Scientist: The target is ribosomal silencing factor RsfS from an unclassified Sulfurovum: METKLELIKKILDEKKAEDIESVDLSNIDYIAQKVVIASSLGGKHTDALYIHLKEALREHGEKFVATDETEDWIVADLGDIMIHIMTPQYRKIYTIEKFLEELKQSKREFI

The starting nanobody, numbered sequentially along its chain: EVQLVESGGGVVQPGGSLRLSCVASRINFSALTMAWYRQTPGNQRDWLATIRSDGTTDYADSVKGRFTVSRDNAKNTVYLQMNSLRPEDTALYYCRDLLSPYWGQGTLVTVSS

A model of the two together, with the target as the first chain:
Amino acid sequence: METKLELIKKILDEKKAEDIESVDLSNIDYIAQKVVIASSLGGKHTDALYIHLKEALREHGEKFVATDETEDWIVADLGDIMIHIMTPQYRKIYTIEKFLEELKQSKREFI
Amino acid sequence: EVQLVESGGGVVQPGGSLRLSCVASRINFSALTMAWYRQTPGNQRDWLATIRSDGTTDYADSVKGRFTVSRDNAKNTVYLQMNSLRPEDTALYYCRDLLSPYWGQGTLVTVSS
């Protein structure tokens, strides 16, 4: 888990993705245990980030289960990790950070 | 895997109303943020509305004031109430867990006289 997550974040950082964040969702019984979100610089960069991730993960024996690919937003399901690559404009429009904060707060009920 | 089944589409006249339903097969539906999208031929799916687990909603400007999203967690169902329908609302309508790449088959809404 830590090795795969760190590999994903390392590749995204090396390929110049911005605002890379991850959220642990393991306590809410979601289909993925973690979500990684990163900003691309634009549509071609979004695709390039995805291709680099796909190739690097394949070299480590990992394969995406499902993807939804547009120029501005790619969602990729790695089974235990869900990866979002999106332009900053789309990231603000869809308010992903607010959703993730809500999920984090809901698991606080067990403190 | 998530399974999404949209329903409630049909043919309506301009100014009419429809209520769409989306049933999701998930273990913890109540924790999900659900979203509605629509798609016309040759185009990407357009986001319309989001409803978070606490019931907080957000809408695209094109539908704000006309469409209302709601949820019934006991039935694993999210709804889209569409009022004051226009011909440009004609599309295939989808729901989705905001964070996942999985889509249902959609439900067709046709607005014409």
């Amino acid at each position: 888990m830590e090795t795969k997550l760190e590999l994903i974040k390392k590749i995204l950082d090396e390929k110049k993705a911005e605002d890379i964040e991850s959220v642990d969702l393991s306590n809410i019984d979601y289909i993925a245990q973690k979500v990684v979100i990163a900003s691309s610089l634009g549509g071609k960069h979004t695709d390039a980030l995805y291709i680099h991730l796909k190739e690097a993960l394949r070299e480590h024996g990992e394969k995406f289960v499902a993807t939804d690919e547009t120029e501005d937003w790619i969602v990729a399901d790695l089974g235990d990790i869900m990866i979002h690559i999106m332009t900053p404009q789309y990231r603000k429009i869809y308010t992903i950070e607010k959703f993730l904060e809500e999920l984090k707060q809901s698991k606080r009920e067990f403190i | 895997e998530v399974q999404l089944v949209e329903s409630g589409g049909g043919v309506v006249q301009p100014g009419g109303s429809l209520r769409l339903s989306c049933v999701a097969s998930r273990i913890n539906f109540s924790a999900l943020t659900m979203a509605w999208y629509r798609q016309t031929p040759g185009n990407q799916r357009d986001w319309l509305a989001t409803i978070r687990s606490d019931g907080t909603t957000d809408y695209a400007d094109s539908v704000k004031g006309r469409f209302t999203v709601s949820r019934d967690n006991a039935k694993n169902t999210v709804y889209l109430q569409m009022n004051s329908l226009r011909p440009e609302d004609t599309a295939l309508y989808y729901c989705r867990d905001l964070l996942s790449p999985y889509w249902g088959q959609g439900t067709l809404v046709t607005v014409s006289s």

Every structure and binding outcome here is a computed prediction, untested by experiment.

Assess whether N28S, in CDR1, damages predicted binding.

Colleague: It doesn't; binding looks stable. The binder's Asn28 hydrogen-bonds to the backbone of target Ile28, and serine bonds to that of neighboring Asp29 instead. One small polar group seems to substitute for another, and the starting sequence remains the working design.

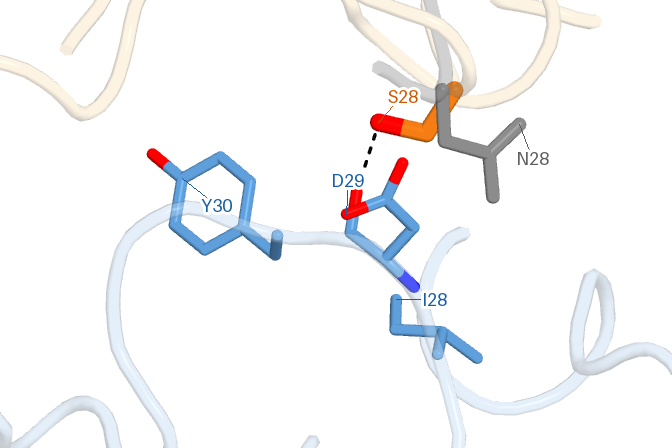
N28S beside target Ile28, Asp29 and Tyr30, with the old side chain gray, the new one orange and target residues blue. Each close-up shows one of several predicted models, with close polar atoms joined by dashes; the description keeps to bonds found in a majority of the models.

Scientist: Would L32F+R96H hurt the binder's modelled grip?

Colleague: Yes, it would weaken it. In CDR1, phenylalanine keeps leucine's contact with target Tyr30 and adds Leu103. But in CDR3, the shorter, mostly neutral histidine loses arginine's salt bridge to target Asp68. That is a plausible cost, though neither replacement is tested alone.

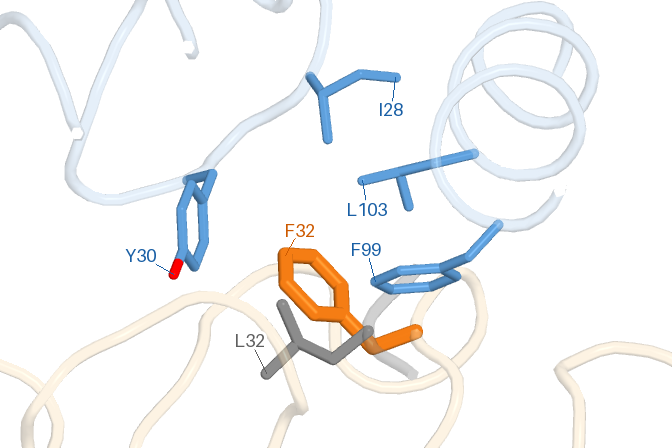
L32F near target Tyr30 and Leu103.

Scientist: Real talk, is R96E+Y102E, both in CDR3, bad news for predicted binding?

Colleague: Yes, it suffers badly, and no reliable bound arrangement emerges. Arg96 pairs with target Asp68, while the binder's Tyr102 touches target Ile31 and Ala66 and hydrogen-bonds to Asp77. Glutamates would face both aspartates with like charge, so repulsion is a likely cause.

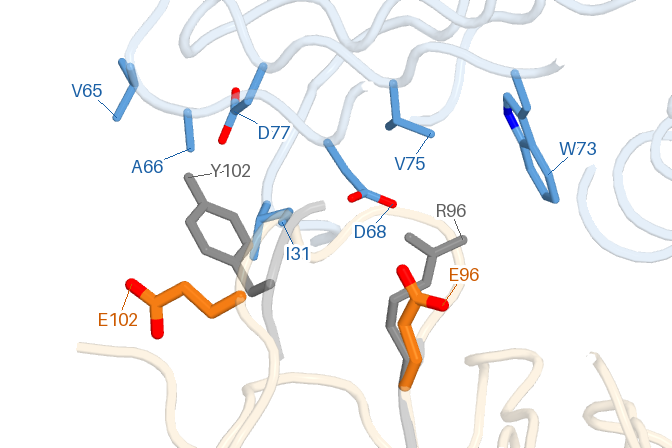
R96E+Y102E laid onto the earlier pose, near target Ile31, Ala66, Asp68 and Asp77.

Scientist: Tell me plainly whether T33L, in CDR1, helps or harms.

Colleague: It helps predicted binding and becomes the working design. Threonine and leucine both rest against target Phe99, but the larger, wholly nonpolar leucine probably suits that ring better. Nearby, the binder's Ile27 gains contact with target Tyr30 and Ile31.

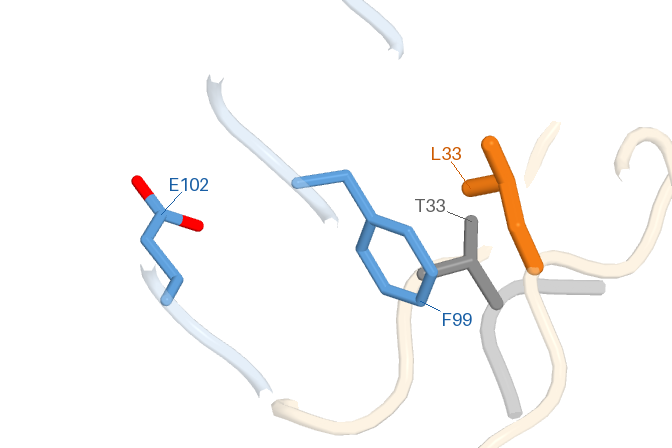
T33L near target Phe99 and Glu102.

Scientist: Does the L99D variant gain or lose predicted affinity?

Colleague: It loses a great deal, leaving no trustworthy pose. The binder's Leu99, in CDR3, nestles against target Tyr30 and Leu100 while its backbone hydrogen-bonds to His84. Aspartate would push a charge into that greasy pocket, presumably at a steep cost in lost hydration.

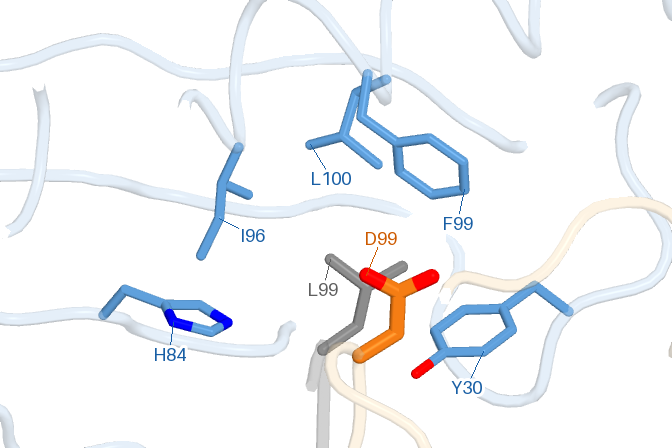
L99D laid onto the earlier pose, among target Tyr30, His84, Ile96, Phe99 and Leu100.

Scientist: Does binding survive L33V+L98R intact?

Colleague: No, it is predicted to weaken sharply. Valine still touches target Phe99. In CDR3, Leu98 lies against target Trp73 and Tyr94; arginine keeps Tyr94 and bonds to its backbone, but loses Trp73. Poorer nonpolar coverage at either position could be responsible.

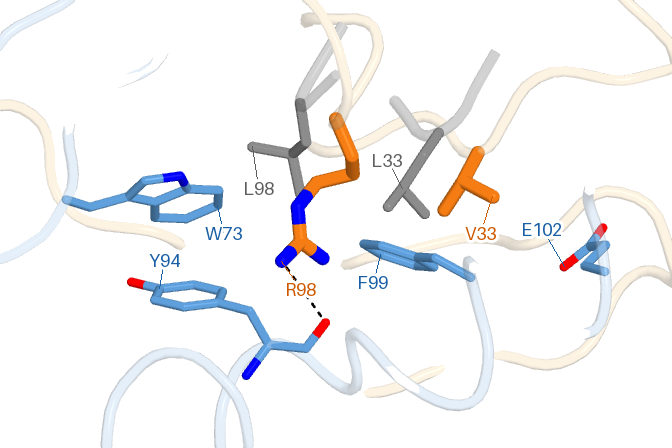
L33V+L98R near target Trp73, Tyr94 and Phe99.

Scientist: Assess whether T56Y, in CDR2, damages binding.

Colleague: It doesn't; predicted binding improves, and Tyr56 joins the working design. Neither residue makes a lasting target contact, so the gain has no direct explanation. CDR1 does rearrange: Phe29 replaces Ile27 against target Tyr30 and Ile31, and Ser30 forms a backbone hydrogen bond with target Asp29.

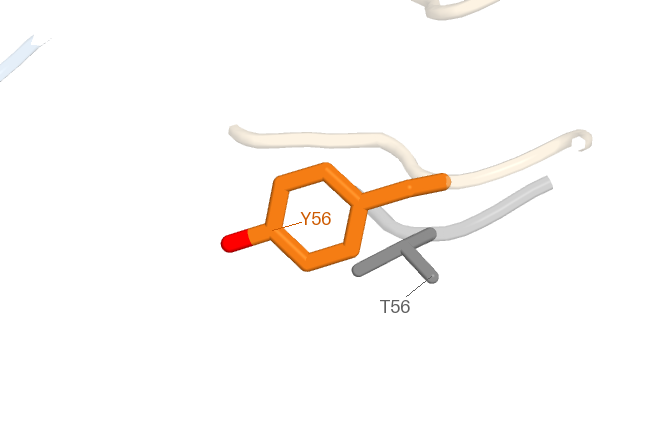
T56Y, with no target residue close enough to draw.

Scientist: Would S30Y+S100D hurt the grip?

Colleague: No, it should hold steady, and the working design stays. In CDR1, tyrosine gives up one of serine's bonds to target Asp29 but reaches target Tyr30 and Leu103. In CDR3, serine touches target Met82, whereas aspartate only grazes that area. The binder's Phe29 also loses its contacts, so gains and losses may cancel.

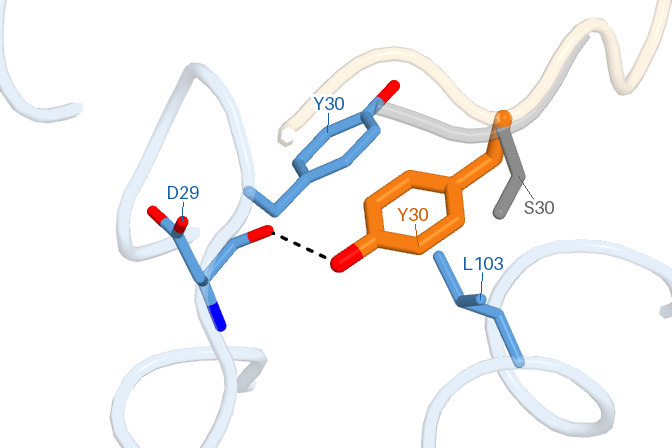
S30Y near target Asp29, Tyr30 and Leu103, with the old binder laid onto the new pose.

Scientist: Is A31V+R52F bad news?

Colleague: Yes, predicted binding suffers. In CDR1, alanine has no steady contact, and valine merely brushes target Phe99. In CDR2, phenylalanine preserves arginine's contact with Phe99 but cannot form its salt bridge to target Glu102.

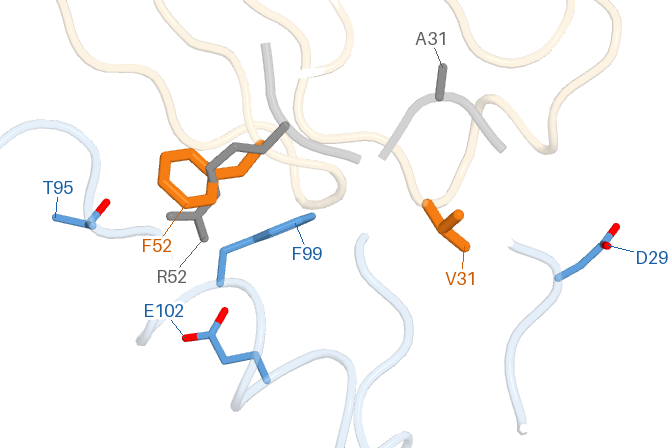
A31V+R52F near target Asp29, Phe99 and Glu102.

Scientist: Tell me plainly whether R52F alone helps or harms.

Colleague: It harms predicted binding severely. The ring touches target Tyr94 and Phe99, but the Glu102 bridge is gone and CDR1 contacts slip. Extra aromatic contact apparently cannot replace the charge pair. The milder loss with A31V hints that valine offers some compensation.

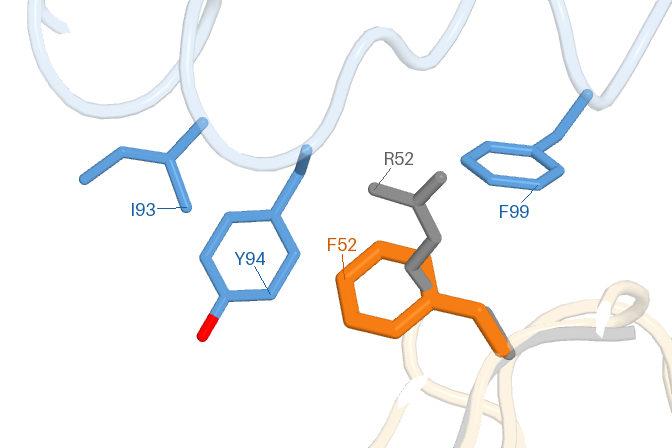
R52F near target Tyr94 and Phe99, with the old binder laid onto the new pose.

Scientist: Does S30F+P101L gain or lose affinity?

Colleague: It loses heavily in the prediction. Phenylalanine forfeits serine's bonds to target Asp29 and only skims target Tyr30. In CDR3, Pro101 fits against the target's strands at Ala66, Thr67, Asp68, Val75, Asp77 and Met82; leucine keeps just Ala66, Thr67 and Val75. Proline's compact, rigid ring may be important, though the two replacements cannot be separated.

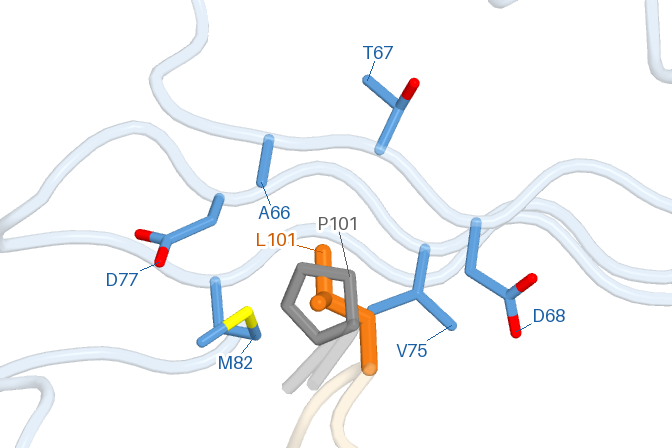
P101L against target Ala66, Thr67, Asp68, Val75, Asp77 and Met82.

Scientist: Does binding survive S53F, in CDR2, intact?

Colleague: Yes, predicted binding is about the same, so the working design keeps serine. Serine lightly touches target Phe99 and Leu103, and phenylalanine only brushes Phe99. The ring seems to find no snug seat here.

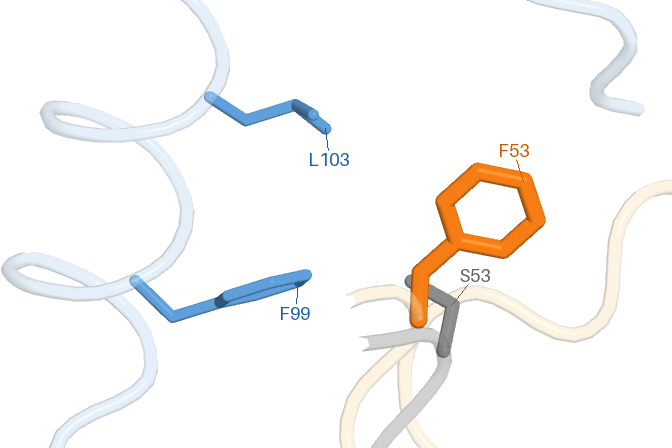
S53F near target Phe99 and Leu103.

Scientist: Assess whether A31V+S53F damages binding.

Colleague: It doesn't; predicted binding improves, and both enter the working design. Unlike alanine, Val31 meets target Ile28, Tyr30 and Leu103. Phe53 goes beyond serine's glancing contacts to lie along the target helix at Phe99, Glu102, Leu103 and Ser106. Since S53F alone is neutral, valine may help seat the ring.

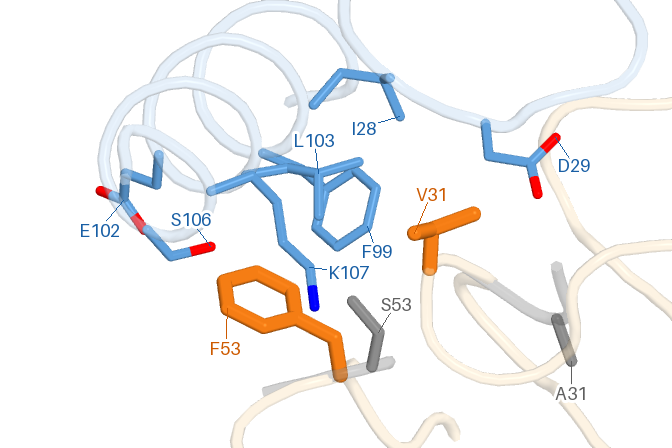
A31V+S53F near target Ile28, Phe99, Glu102, Leu103 and Ser106.

Scientist: Would L99Y hurt the grip?

Colleague: Yes, the modelled grip weakens. Leucine sits among target Tyr30, Ile96, Phe99 and Leu100. Tyrosine loses Tyr30, Leu100 and the backbone bond to His84, reaching toward Trp73 and Tyr94 as the pose shifts. It is probably too bulky for leucine's place.

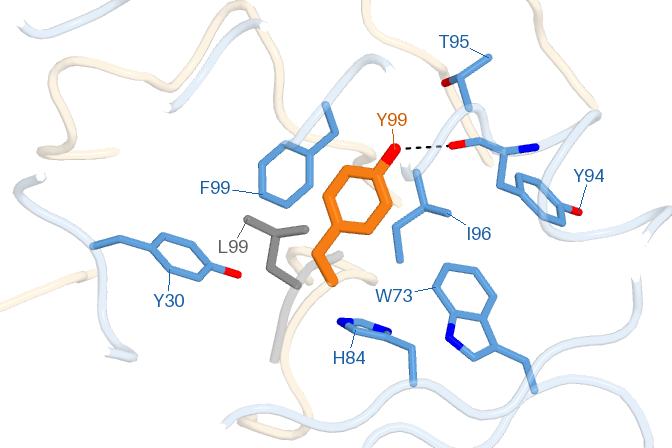
L99Y near target Tyr30, Trp73, His84, Tyr94, Ile96 and Phe99.

Scientist: Is F53A bad news?

Colleague: Yes, predicted binding suffers. Alanine retains only target Phe99 from the ring's contacts, and the binder's Leu99 loses target Ile96 and Phe99. This suggests the ring contributes once Val31 is present.

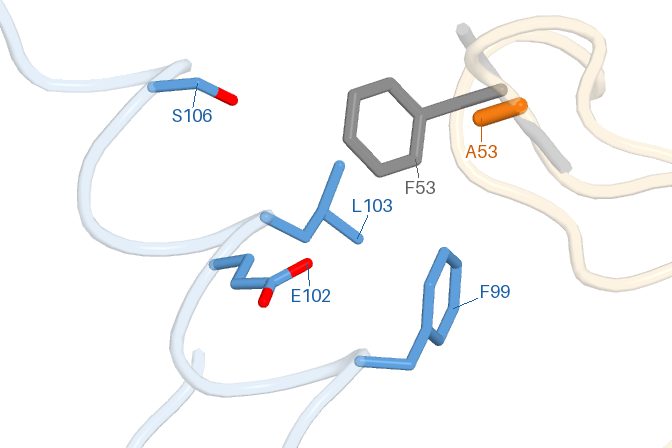
F53A near target Phe99, Glu102, Leu103 and Ser106.

Scientist: Tell me plainly whether F53L helps or harms.

Colleague: It greatly harms predicted binding. Leucine leaves the ring's whole patch and touches target Phe110 instead, so being hydrophobic seems insufficient. The contacts don't explain why it fares worse than alanine.

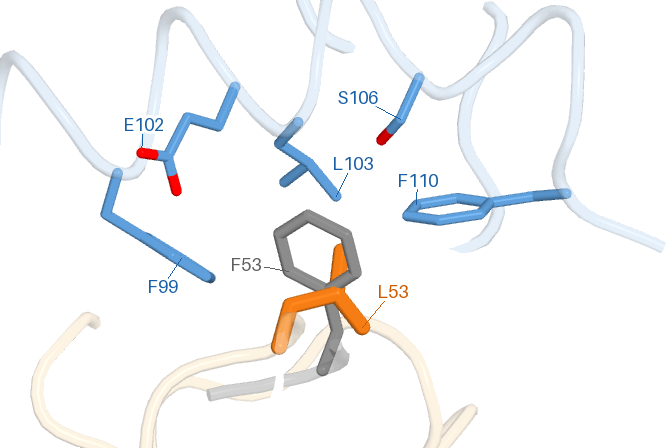
F53L near target Phe99, Glu102, Leu103, Ser106 and Phe110.

Scientist: Does F53Y gain or lose affinity?

Colleague: Neither; predicted affinity is essentially unchanged, and phenylalanine stays. Tyrosine loses target Glu102 but still covers Phe99, Leu103 and Ser106, consistent with this surface favoring a flat aromatic ring.

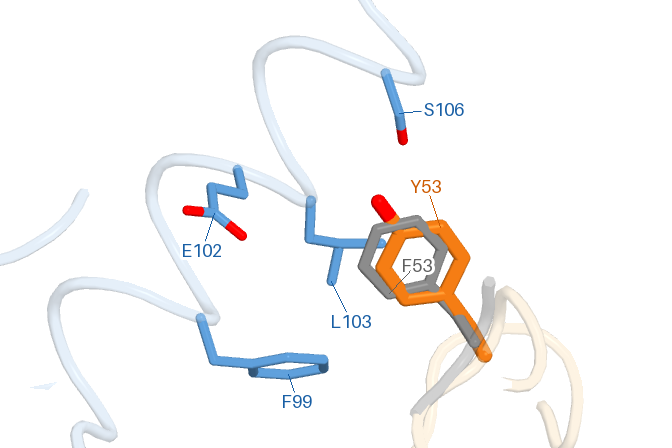
F53Y near target Phe99, Glu102, Leu103 and Ser106.

Scientist: Does binding survive S100L intact?

Colleague: No, it weakens in the prediction. Serine just grazes target Tyr30, Ile31, Val75 and Met82. Leucine presses on Ile31 and Met82, but the pose shifts and the binder's Val31 loses target Ile28 and Tyr30. The extra bulk may pry CDR1 away.

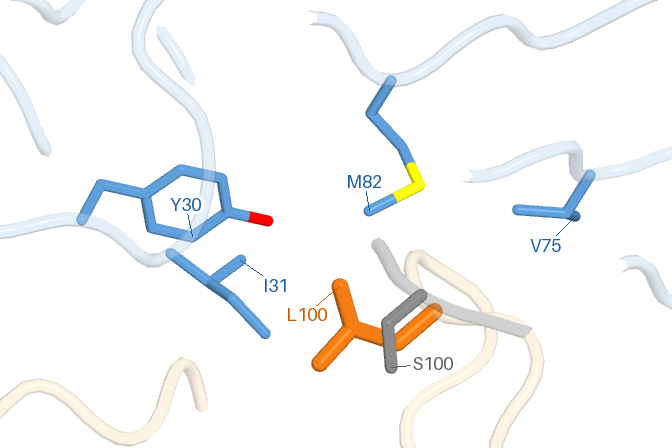
S100L near target Tyr30, Ile31, Val75 and Met82.

Scientist: Assess whether D97M+L99I, both in CDR3, damages binding.

Colleague: It does; predicted binding falls steeply. Methionine trades aspartate's hydrogen bond to target Tyr30 for contact with Ile31, and several CDR1 contacts vanish. Isoleucine keeps all of leucine's partners, which points toward D97M, though isoleucine's different branching could also matter.

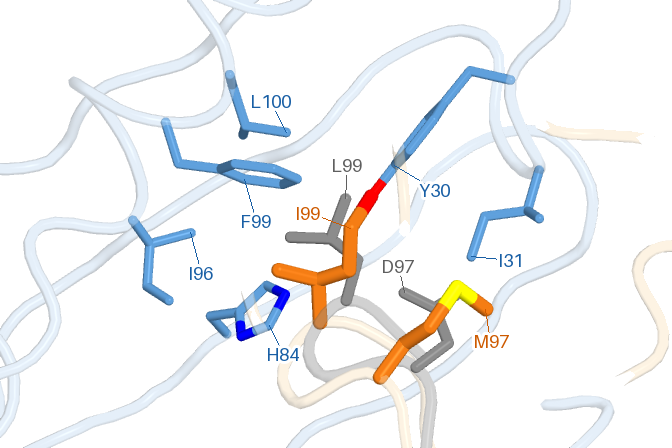
D97M+L99I near target Tyr30, Ile31, His84, Ile96, Phe99 and Leu100.

Scientist: Which design comes out best overall?

Colleague: The one carrying A31V+T33L+S53F+T56Y, with a confidently modelled interface and far better predicted binding than the start: EVQLVESGGGVVQPGGSLRLSCVASRINFSVLLMAWYRQTPGNQRDWLATIRFDGYTDYADSVKGRFTVSRDNAKNTVYLQMNSLRPEDTALYYCRDLLSPYWGQGTLVTVSS

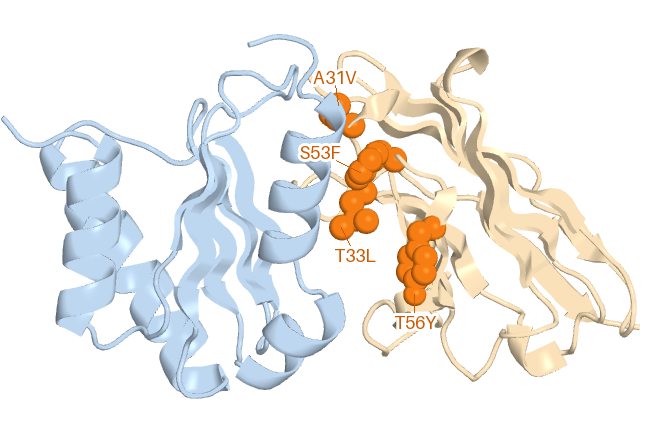
The final complex, with the target pale blue, the binder pale orange and side chains that differ from the start as orange spheres.

Scientist: What does this target want from a binder?

Colleague: The predictions favor well-fitted nonpolar side chains around target Tyr30, Phe99 and Leu103: valine at binder position 31, leucine at 33 and 99, and an aromatic ring at 53 alongside that valine. They also favor keeping Leu98 against target Trp73 and Tyr94, Pro101 on the strands, and a small residue at binder position 100. Tyr56 helps without an evident contact.

Around that core, the predictions favor Arg52 paired with target Glu102. Paired replacements suggest also keeping Arg96 opposite target Asp68, and the hydrogen bonds from Asp97 to target Tyr30 and Tyr102 to target Asp77. They argue against acids facing those target aspartates, charge or a bulky ring at binder position 99, and trading a salt bridge for extra nonpolar contact.